# Designing a nanobody against a Crp/Fnr family regulator

The target is a Crp/Fnr family transcriptional regulator from Paenibacillaceae: MKEILFLRKLPLFEQLSEEEIAEIASLLVIKEYDKGSNLFWEKEEGNELYIIQSGAVKIYRQEEGREIILTVFHAHDYFGEMALFGDQSVRSASASTLDKTKVFILRRVHFLELLQKKPDIFIKILNTTLERLRKANELIADLAFNSANSRVARLLFRLSEEQTGQYVIPLKLTHHQIADMTATTRETVTKILSDMQNRGIIQIIRKQITITDPEELKACASLE

The starting nanobody, numbered sequentially along its chain, is: EVQLVESGGGVVQPGGSLRLSCAASGSDFISNFAAWYRQAPGKQRELVALISYSGDPSSADSVKGRFTISRVNAKDTVYLQMNSLRPEDTALYYCYMFFRRRGKDSEYWGQGTLVTVSS

Predicted starting complex, target first:
Amino acid sequence: MKEILFLRKLPLFEQLSEEEIAEIASLLVIKEYDKGSNLFWEKEEGNELYIIQSGAVKIYRQEEGREIILTVFHAHDYFGEMALFGDQSVRSASASTLDKTKVFILRRVHFLELLQKKPDIFIKILNTTLERLRKANELIADLAFNSANSRVARLLFRLSEEQTGQYVIPLKLTHHQIADMTATTRETVTKILSDMQNRGIIQIIRKQITITDPEELKACASLE
Amino acid sequence: EVQLVESGGGVVQPGGSLRLSCAASGSDFISNFAAWYRQAPGKQRELVALISYSGDPSSADSVKGRFTISRVNAKDTVYLQMNSLRPEDTALYYCYMFFRRRGKDSEYWGQGTLVTVSS
Repeated sequence: MKEILFLRKLPLFEQLSEEEIAEIASLLVIKEYDKGSNLFWEKEEGNELYIIQSGAVKIYRQEEGREIILTVFHAHDYFGEMALFGDQSVRSASASTLDKTKVFILRRVHFLELLQKKPDIFIKILNTTLERLRKANELIADLAFNSANSRVARLLFRLSEEQTGQYVIPLKLTHHQIADMTATTRETVTKILSDMQNRGIIQIIRKQITITDPEELKACASLE
Repeated sequence: EVQLVESGGGVVQPGGSLRLSCAASGSDFISNFAAWYRQAPGKQRELVALISYSGDPSSADSVKGRFTISRVNAKDTVYLQMNSLRPEDTALYYCYMFFRRRGKDSEYWGQGTLVTVSS
């Protein structure tokens, strides 16, 4: 009974009748996990969709001995769907609980049957997937800007020469040249140099760059 | 292992010209940018000219109009044409190349080639 009330609140099922919700509930397995439990591991075969009733789950990968958290899901979120479509049945990431977590589990066969019976659910899943893709693209852009910031700072520090207690770059550089030398875009360089100038790290007059705060520039260069 | 092979240094009279060259060997990749530095006796090493992968050159104000950097990417070779040489251009000239491969940065310095301008 509590399960049916919870399922009715999910955007995935919002347009389903009471009878349809009860049918879906009959296909679910309910599990509870202690904090720090792994639900599945990267590269395992996956045949289940998870819906969080309570608690929180991190999605993560391990890279060179380091854990990289891709996202965190909370109550009303679902995950694990990527292994259920197409020829890819392998989990793309690991999932583990951050708190005591209760989930509903839907097997692949029942999930696919549900989609055939209720195509509107597929549209909801597609929209959620597109939103998650947009968020992943935003994260990629943020990481690229931060890495480019360090590369530009390192280039400026390398090219600078000390004159009377101040560092200057002894030749004129276009934003295109800097972008080419740092493997980024001209637009990104323009943003980075504008930010550094606004922060008092550099001064630019007719393409001549002066390092007005070399310690802060060095700090930016080291953030790789 | 990448090695930079420099050539073209020597002794020249004021107003004369020299052309320095620097070729990268041992690399399957073309440098992202290259530069020439020089160091005169008792002075700090200074940047003279640089050139990006696309061939966009820049020269220091002290040599602007007299020195021109260029590159031939097919051979990963960089040149410094030095015209209207002055005694103050006397220095050891170093080639520098920067490579970015699969997100990793590598930089290499040549051993230097001596340019002497004397009357």

All structures and binding effects described here are predicted by computation, and none has been measured.

1. What happens when the binder takes L to K at position 50, P to L at position 57 and R to N at position 100? The set is predicted to be deleterious, so the starting design remains the running best. Originally, L50 rests against the target's L159, L171, L173 and M181, the P57 backbone hydrogen-bonds to target Q177, and R100 lies against the like-charged target R151. The variant cannot be placed reliably. Lysine in a hydrophobic patch is a plausible cause, but its effect is not isolated.

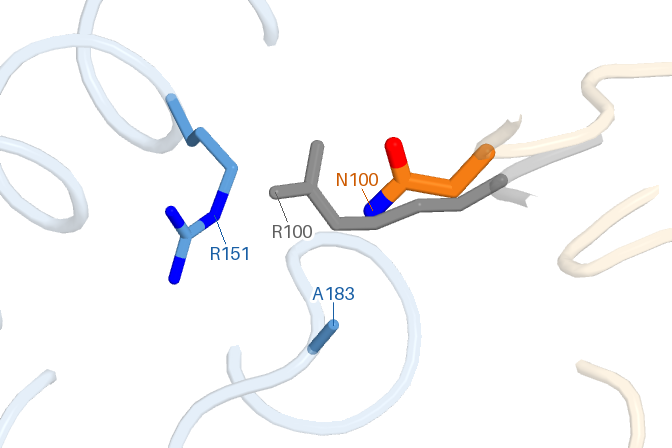
R to N at position 100 is overlaid on the earlier pose near target R151 and A183, with the old side chain gray, the new one orange and target residues blue. Only one of the repeated predictions is pictured each time, with dashes for its possible hydrogen bonds; the text follows the consensus of the predictions, so the two can differ.

2. How does S to M at position 58 fare? It is predicted to be deleterious, and serine stays. In CDR2, S58 touches target L171 and hydrogen-bonds to the backbone of target K172. With methionine, no dependable binding arrangement emerges. The longer side chain has no hydroxyl, so it may give up the bond, crowd the site, or both.

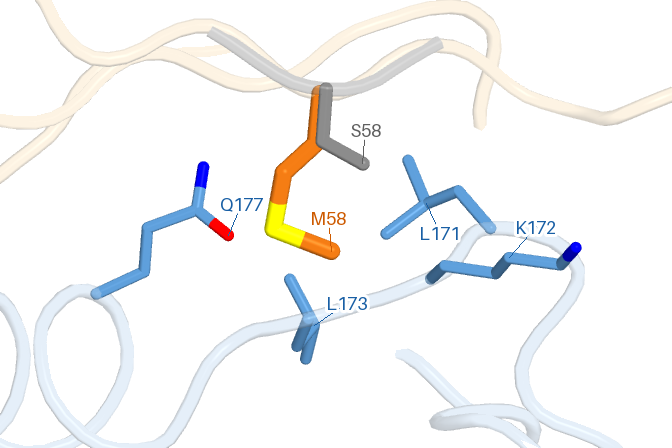
S to M at position 58 is overlaid on the earlier pose beside target L171, K172, L173 and Q177.

3. What about S to N at position 52, D to A at position 56 and P to R at position 57? Together they are predicted to be deleterious and are dropped. In the running best, S52 hydrogen-bonds to target D180, D56 bonds to target H176, and the backbones of D56 and P57 engage target Q177. The variant's placement is uncertain, so disruption of this polar network is only an inference.

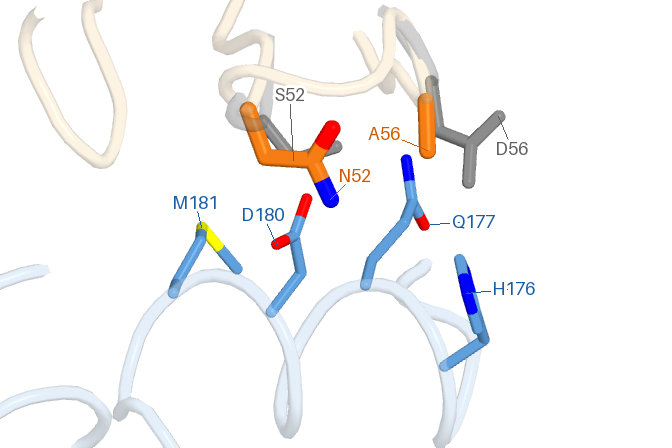
S to N at position 52 and D to A at position 56 are overlaid on the earlier pose with target H176, Q177, D180 and M181.

4. Does D to E at position 105, which preserves the charge, make a difference? This replacement is predicted to be beneficial and enters the running best. In CDR3, D105 forms a salt bridge with target R154, whereas E105 pairs with both R154 and R158. Glutamate is longer by one methylene group, which probably lets its carboxylate reach both arginines, about a helical turn apart.

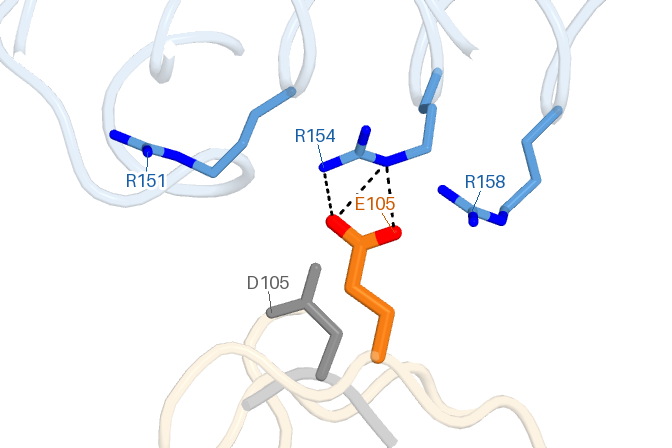
D to E at position 105 is shown with target R151, R154 and R158.

5. What follows from S to T at position 52, Y to S at position 53 and E to S at position 105? The combination is predicted to be deleterious, and the running best stands. T52 lies against target Q177 and D180 without serine's hydrogen bond to D180, while S53 loses tyrosine's backbone bond to that residue. The S54 backbone also releases target D180, and D56 releases target H176. S105 forfeits both salt bridges. With losses in two loops, this round alone cannot assign the cost.

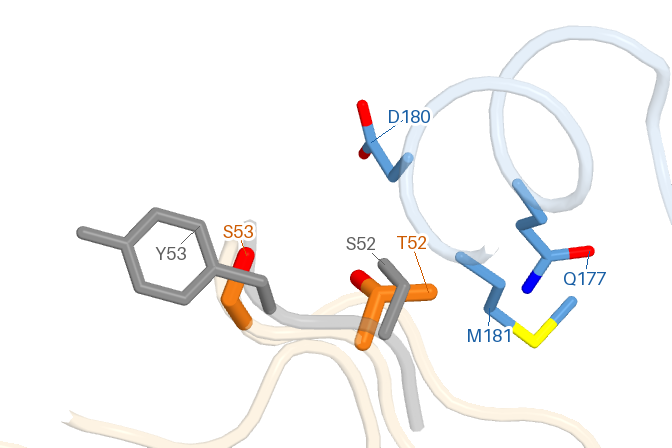
S to T at position 52 and Y to S at position 53 appear beside target Q177, D180 and M181.

6. How do F to I at position 33, Y to F at position 53 and F to L at position 98 affect the design? They are predicted to be strongly deleterious as a group, and none is kept. Beforehand, F33 in CDR1 covers target L155, L159 and M181, Y53 bonds through its backbone to target D180, and F98 leans on target R158. The new complex cannot be modelled with confidence. Smaller, branched side chains may fail to fill the space left by the rings at 33 and 98.

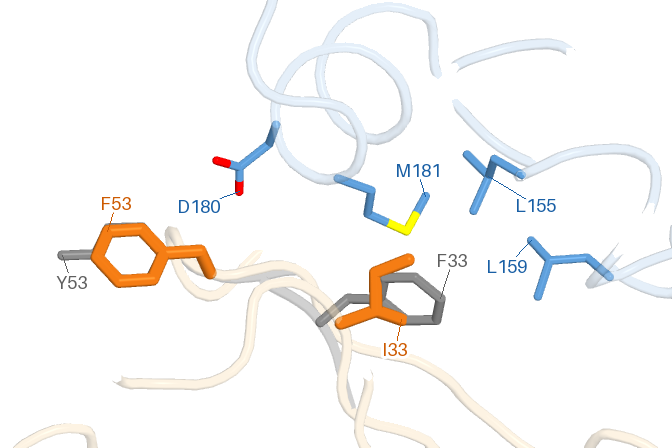
Y to F at position 53 and F to I at position 33 are overlaid on the earlier pose with target L155, L159, D180 and M181.

7. What does E to S at position 105 do alone? It is predicted to be strongly deleterious, so glutamate remains. E105 bridges to target R154 and R158, and the serine variant finds no convincing fit. A short, neutral side chain cannot form salt bridges. Read alongside round 4, this suggests that both charge and reach matter here.

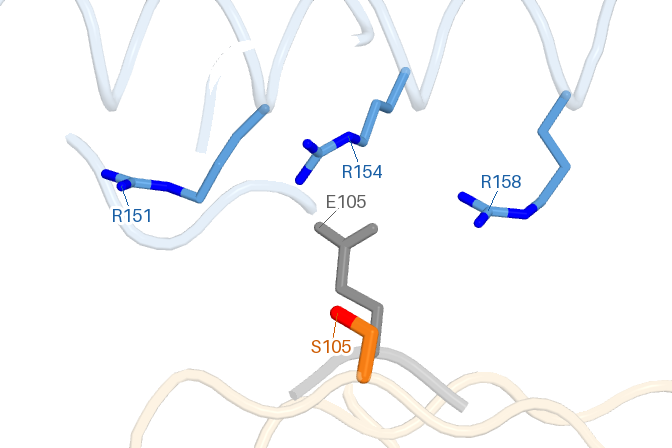
E to S at position 105 is shown near target R151, R154 and R158.

8. What comes of adding a hydroxyl through F to Y at position 98? The replacement is predicted to be deleterious, and phenylalanine is retained. Either ring sits against target R158, a common pairing of an aromatic group with arginine. The contacts do not explain the difference.

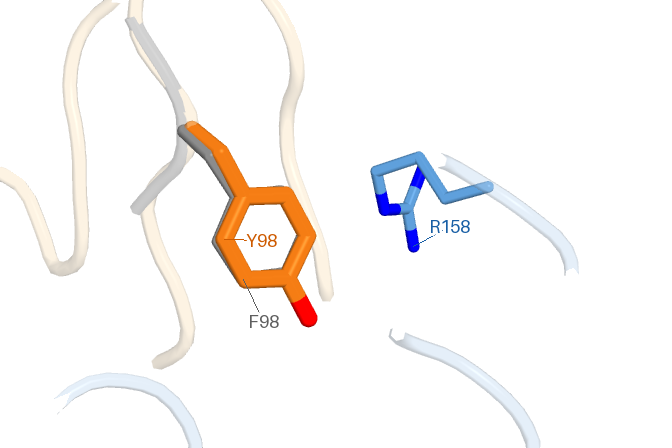
F to Y at position 98 is shown against target R158, with the old binder overlaid on the new pose.

9. Where do L to M at position 50, P to Y at position 57 and Y to W at position 96 lead? This set is predicted to be strongly deleterious and is discarded. In the running best, L50 occupies the hydrophobic patch, the P57 backbone bonds to target Q177, and Y96 only grazes target R158. The variant has no trustworthy placement. Longer or bulkier side chains may crowd the interface, and removing proline may loosen CDR2.

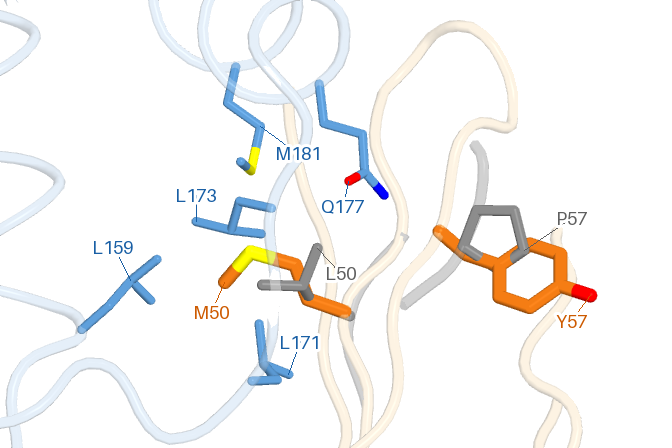
L to M at position 50 and P to Y at position 57 are overlaid on the earlier pose with target L159, L171, L173, Q177 and M181.

10. What if S to T at position 52 and Y to S at position 53 are made with E105 in place? The pair is predicted to be beneficial, and both join the running best. Again, T52 trades the hydrogen bond to target D180 for packing against Q177 and D180, S53 makes no lasting contact, and the S54 backbone bond disappears. D56 now shifts a hydrogen bond from target H176 to Q177. These mixed changes do not clearly explain the gain, but the comparison points to serine at 105 as the liability in round 5.

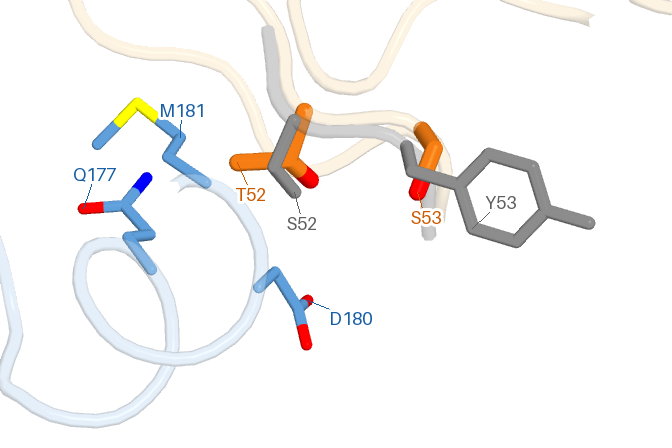
S to T at position 52 and Y to S at position 53 are drawn with target Q177, D180 and M181.

11. How does this loop respond to S to Y at position 54 and D to N at position 56? The result is predicted to be deleterious, so neither is adopted. S54 hydrogen-bonds to target D180, whereas Y54 merely rests on it. N56 keeps the backbone bond and packing with target Q177, but exchanges aspartate's other bond to Q177 for one to D180. The new bond apparently fails to make up for those lost.

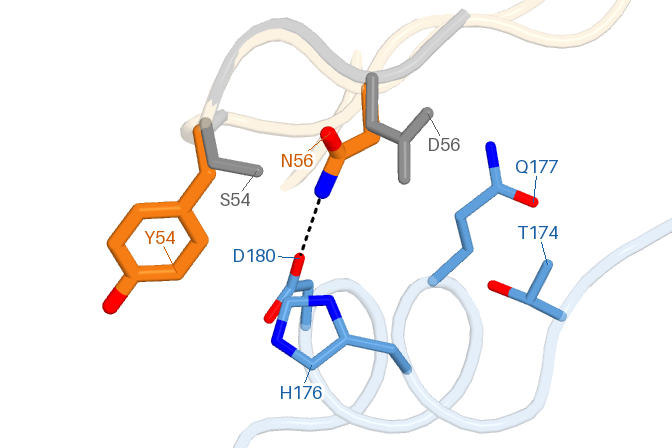
D to N at position 56 and S to Y at position 54 appear with target T174, H176, Q177 and D180.

12. And D to Q at position 56 by itself? It is predicted to be deleterious, leaving aspartate in place. Q56 hydrogen-bonds to target H176 and touches both H176 and Q177, but lacks the hydrogen bonds that D56 makes to Q177. The shorter, charged side chain seems better suited to holding the loop against that target glutamine.

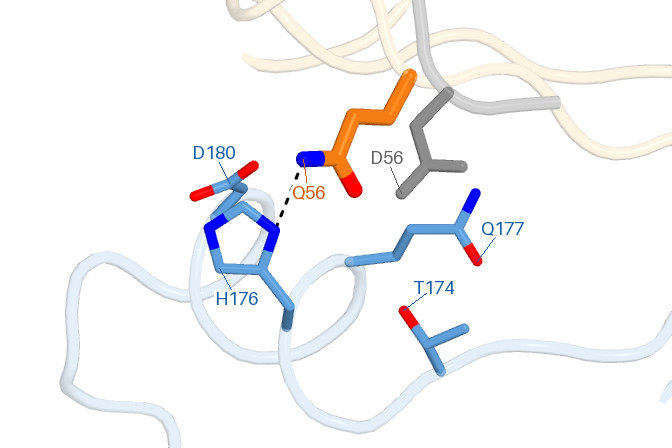
D to Q at position 56 is shown among target T174, H176, Q177 and D180.

13. What is the effect of P to L at position 57 alone? Leucine is predicted to be deleterious, and proline stays. The backbone bond from this position to target Q177 survives, but other contacts change. D56 loses its hydrogen bonds to Q177, gains one to target H176 and comes close to the like-charged target D180, while L50 parts from target L159. Proline's rigid ring may therefore serve to position its neighbours.

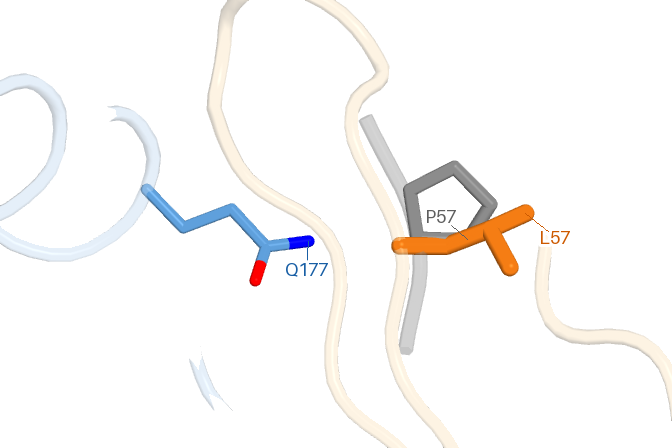
P to L at position 57 is shown beside target Q177, with the old binder overlaid on the new pose.

14. What does T to Y at position 52 bring? It is predicted to be strongly deleterious, and the running best keeps threonine. T52 fits against target Q177 and D180, while the tyrosine variant yields no reliable complex. Since serine and threonine are both accommodated here, the ring is probably too large.

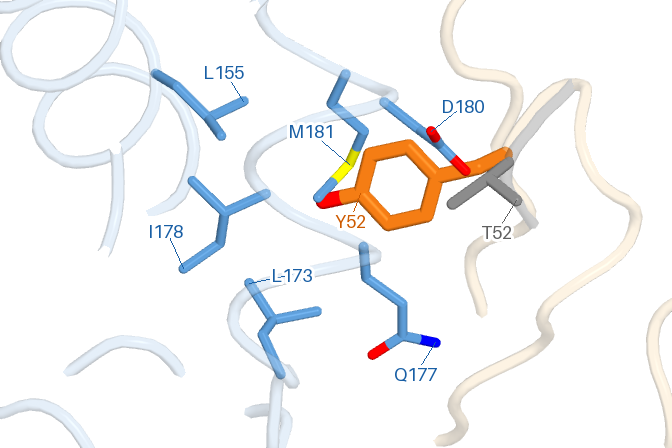
T to Y at position 52 is overlaid on the earlier pose amid target L155, L173, Q177, I178, D180 and M181.

15. How do N to L at position 32, L to V at position 50 and R to Y at position 100 work out? Jointly they are predicted to be beneficial, and all are carried forward. N32 only brushes target D180 and M181, whereas L32 settles against M181, T182 and A183. V50 retains target L171 and M181 but gives up L159 and L173. Y100 removes a positive charge near target R151 and R154, hydrogen-bonds to R151 and lies against R151 and A183. Elsewhere, L47 picks up target L159, E105 adds packing against target R154, and S58 leaves target L171. Better packing and less repulsion are likely contributors, though no single replacement can take the credit.

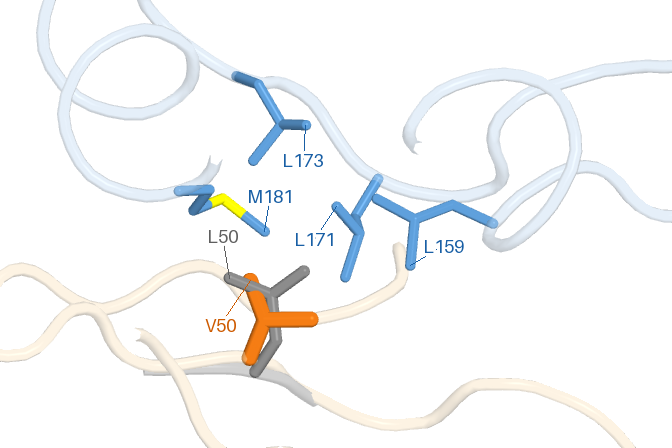
L to V at position 50 is shown with target L159, L171, L173 and M181.

16. What happens with V to Y at position 50 and D to L at position 56? The pair is predicted to be strongly deleterious and is set aside. V50 contacts target L171 and M181, and D56 hydrogen-bonds to target Q177, but how the variant would sit is unresolved. Tyrosine may overfill the hydrophobic patch, and leucine's side chain cannot form hydrogen bonds.

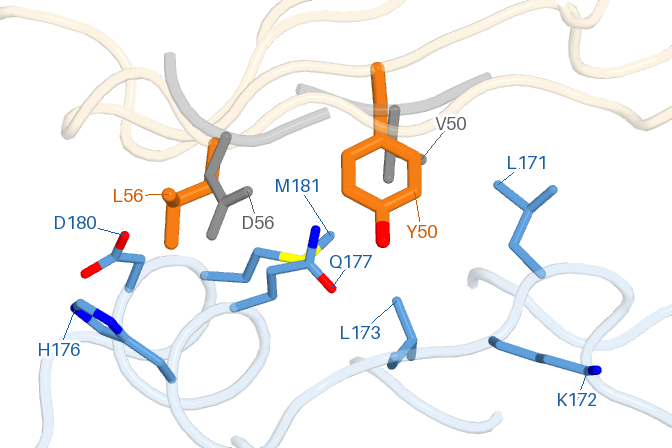
V to Y at position 50 and D to L at position 56 appear with target L171, K172, L173, H176, Q177, D180 and M181.

17. What results from L to N at position 32, Y to W at position 100 and E to S at position 105? These replacements are predicted to be deleterious together, so the running best is unchanged. N32 only skims the surface that leucine covered. W100 loses tyrosine's hydrogen bond to target R151, but contacts R151, R154 and T182 and bonds to the M181 backbone. S105 offers a hydrogen bond to target R154 in place of the salt bridges. The binder also shifts, bringing its I30, F33 and S58 against target V72, L159 and L171, respectively. The added contacts seem not to offset the lost charge pairing and leucine packing.

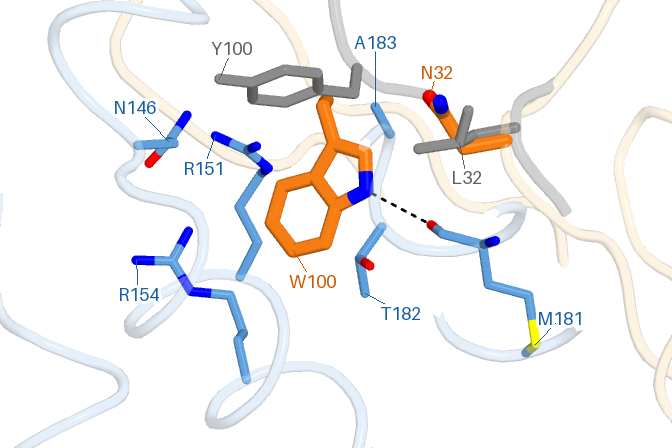
Y to W at position 100 and L to N at position 32 are shown with target N146, R151, R154, M181, T182 and A183, with the old binder overlaid on the new pose.

The best design overall comes from round 15: EVQLVESGGGVVQPGGSLRLSCAASGSDFISLFAAWYRQAPGKQRELVAVITSSGDPSSADSVKGRFTISRVNAKDTVYLQMNSLRPEDTALYYCYMFFYRRGKESEYWGQGTLVTVSS

It differs from the start by carrying L32, V50, T52, S53, Y100 and E105. Together these replacements are predicted to be strongly beneficial, and the interface is modelled with confidence.

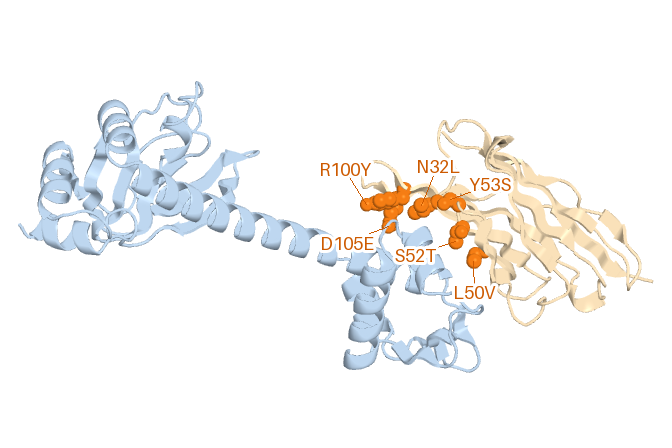
The whole final complex shows the target in pale blue and the binder in pale orange, with side chains that differ from the start as orange spheres.

What, then, does this target want from a binder? Facing its R151, R154 and R158, the predictions favor acidic and aromatic residues in CDR3: E105 and E107 for salt bridges, Y96 and Y100 for hydrogen bonds, and F98 for packing. Over the largely hydrophobic surface around target L155, L159, L171 and M181, they favor the binder's nonpolar L32, F33, V50 and framework L47. Near target K172, Q177 and D180, they favor a compact CDR2, with a small residue at 52, hydrogen bonds from S54, D56 and S58, and proline at 57.

The predictions disfavor serine at binder position 105 and tyrosine at 52 most clearly, followed by glutamine at 56, leucine at 57, methionine at 58 and tyrosine at 98. Charge or bulk at 50 and loss of the ring at 33 also look unfavorable, although that evidence comes only from combined replacements.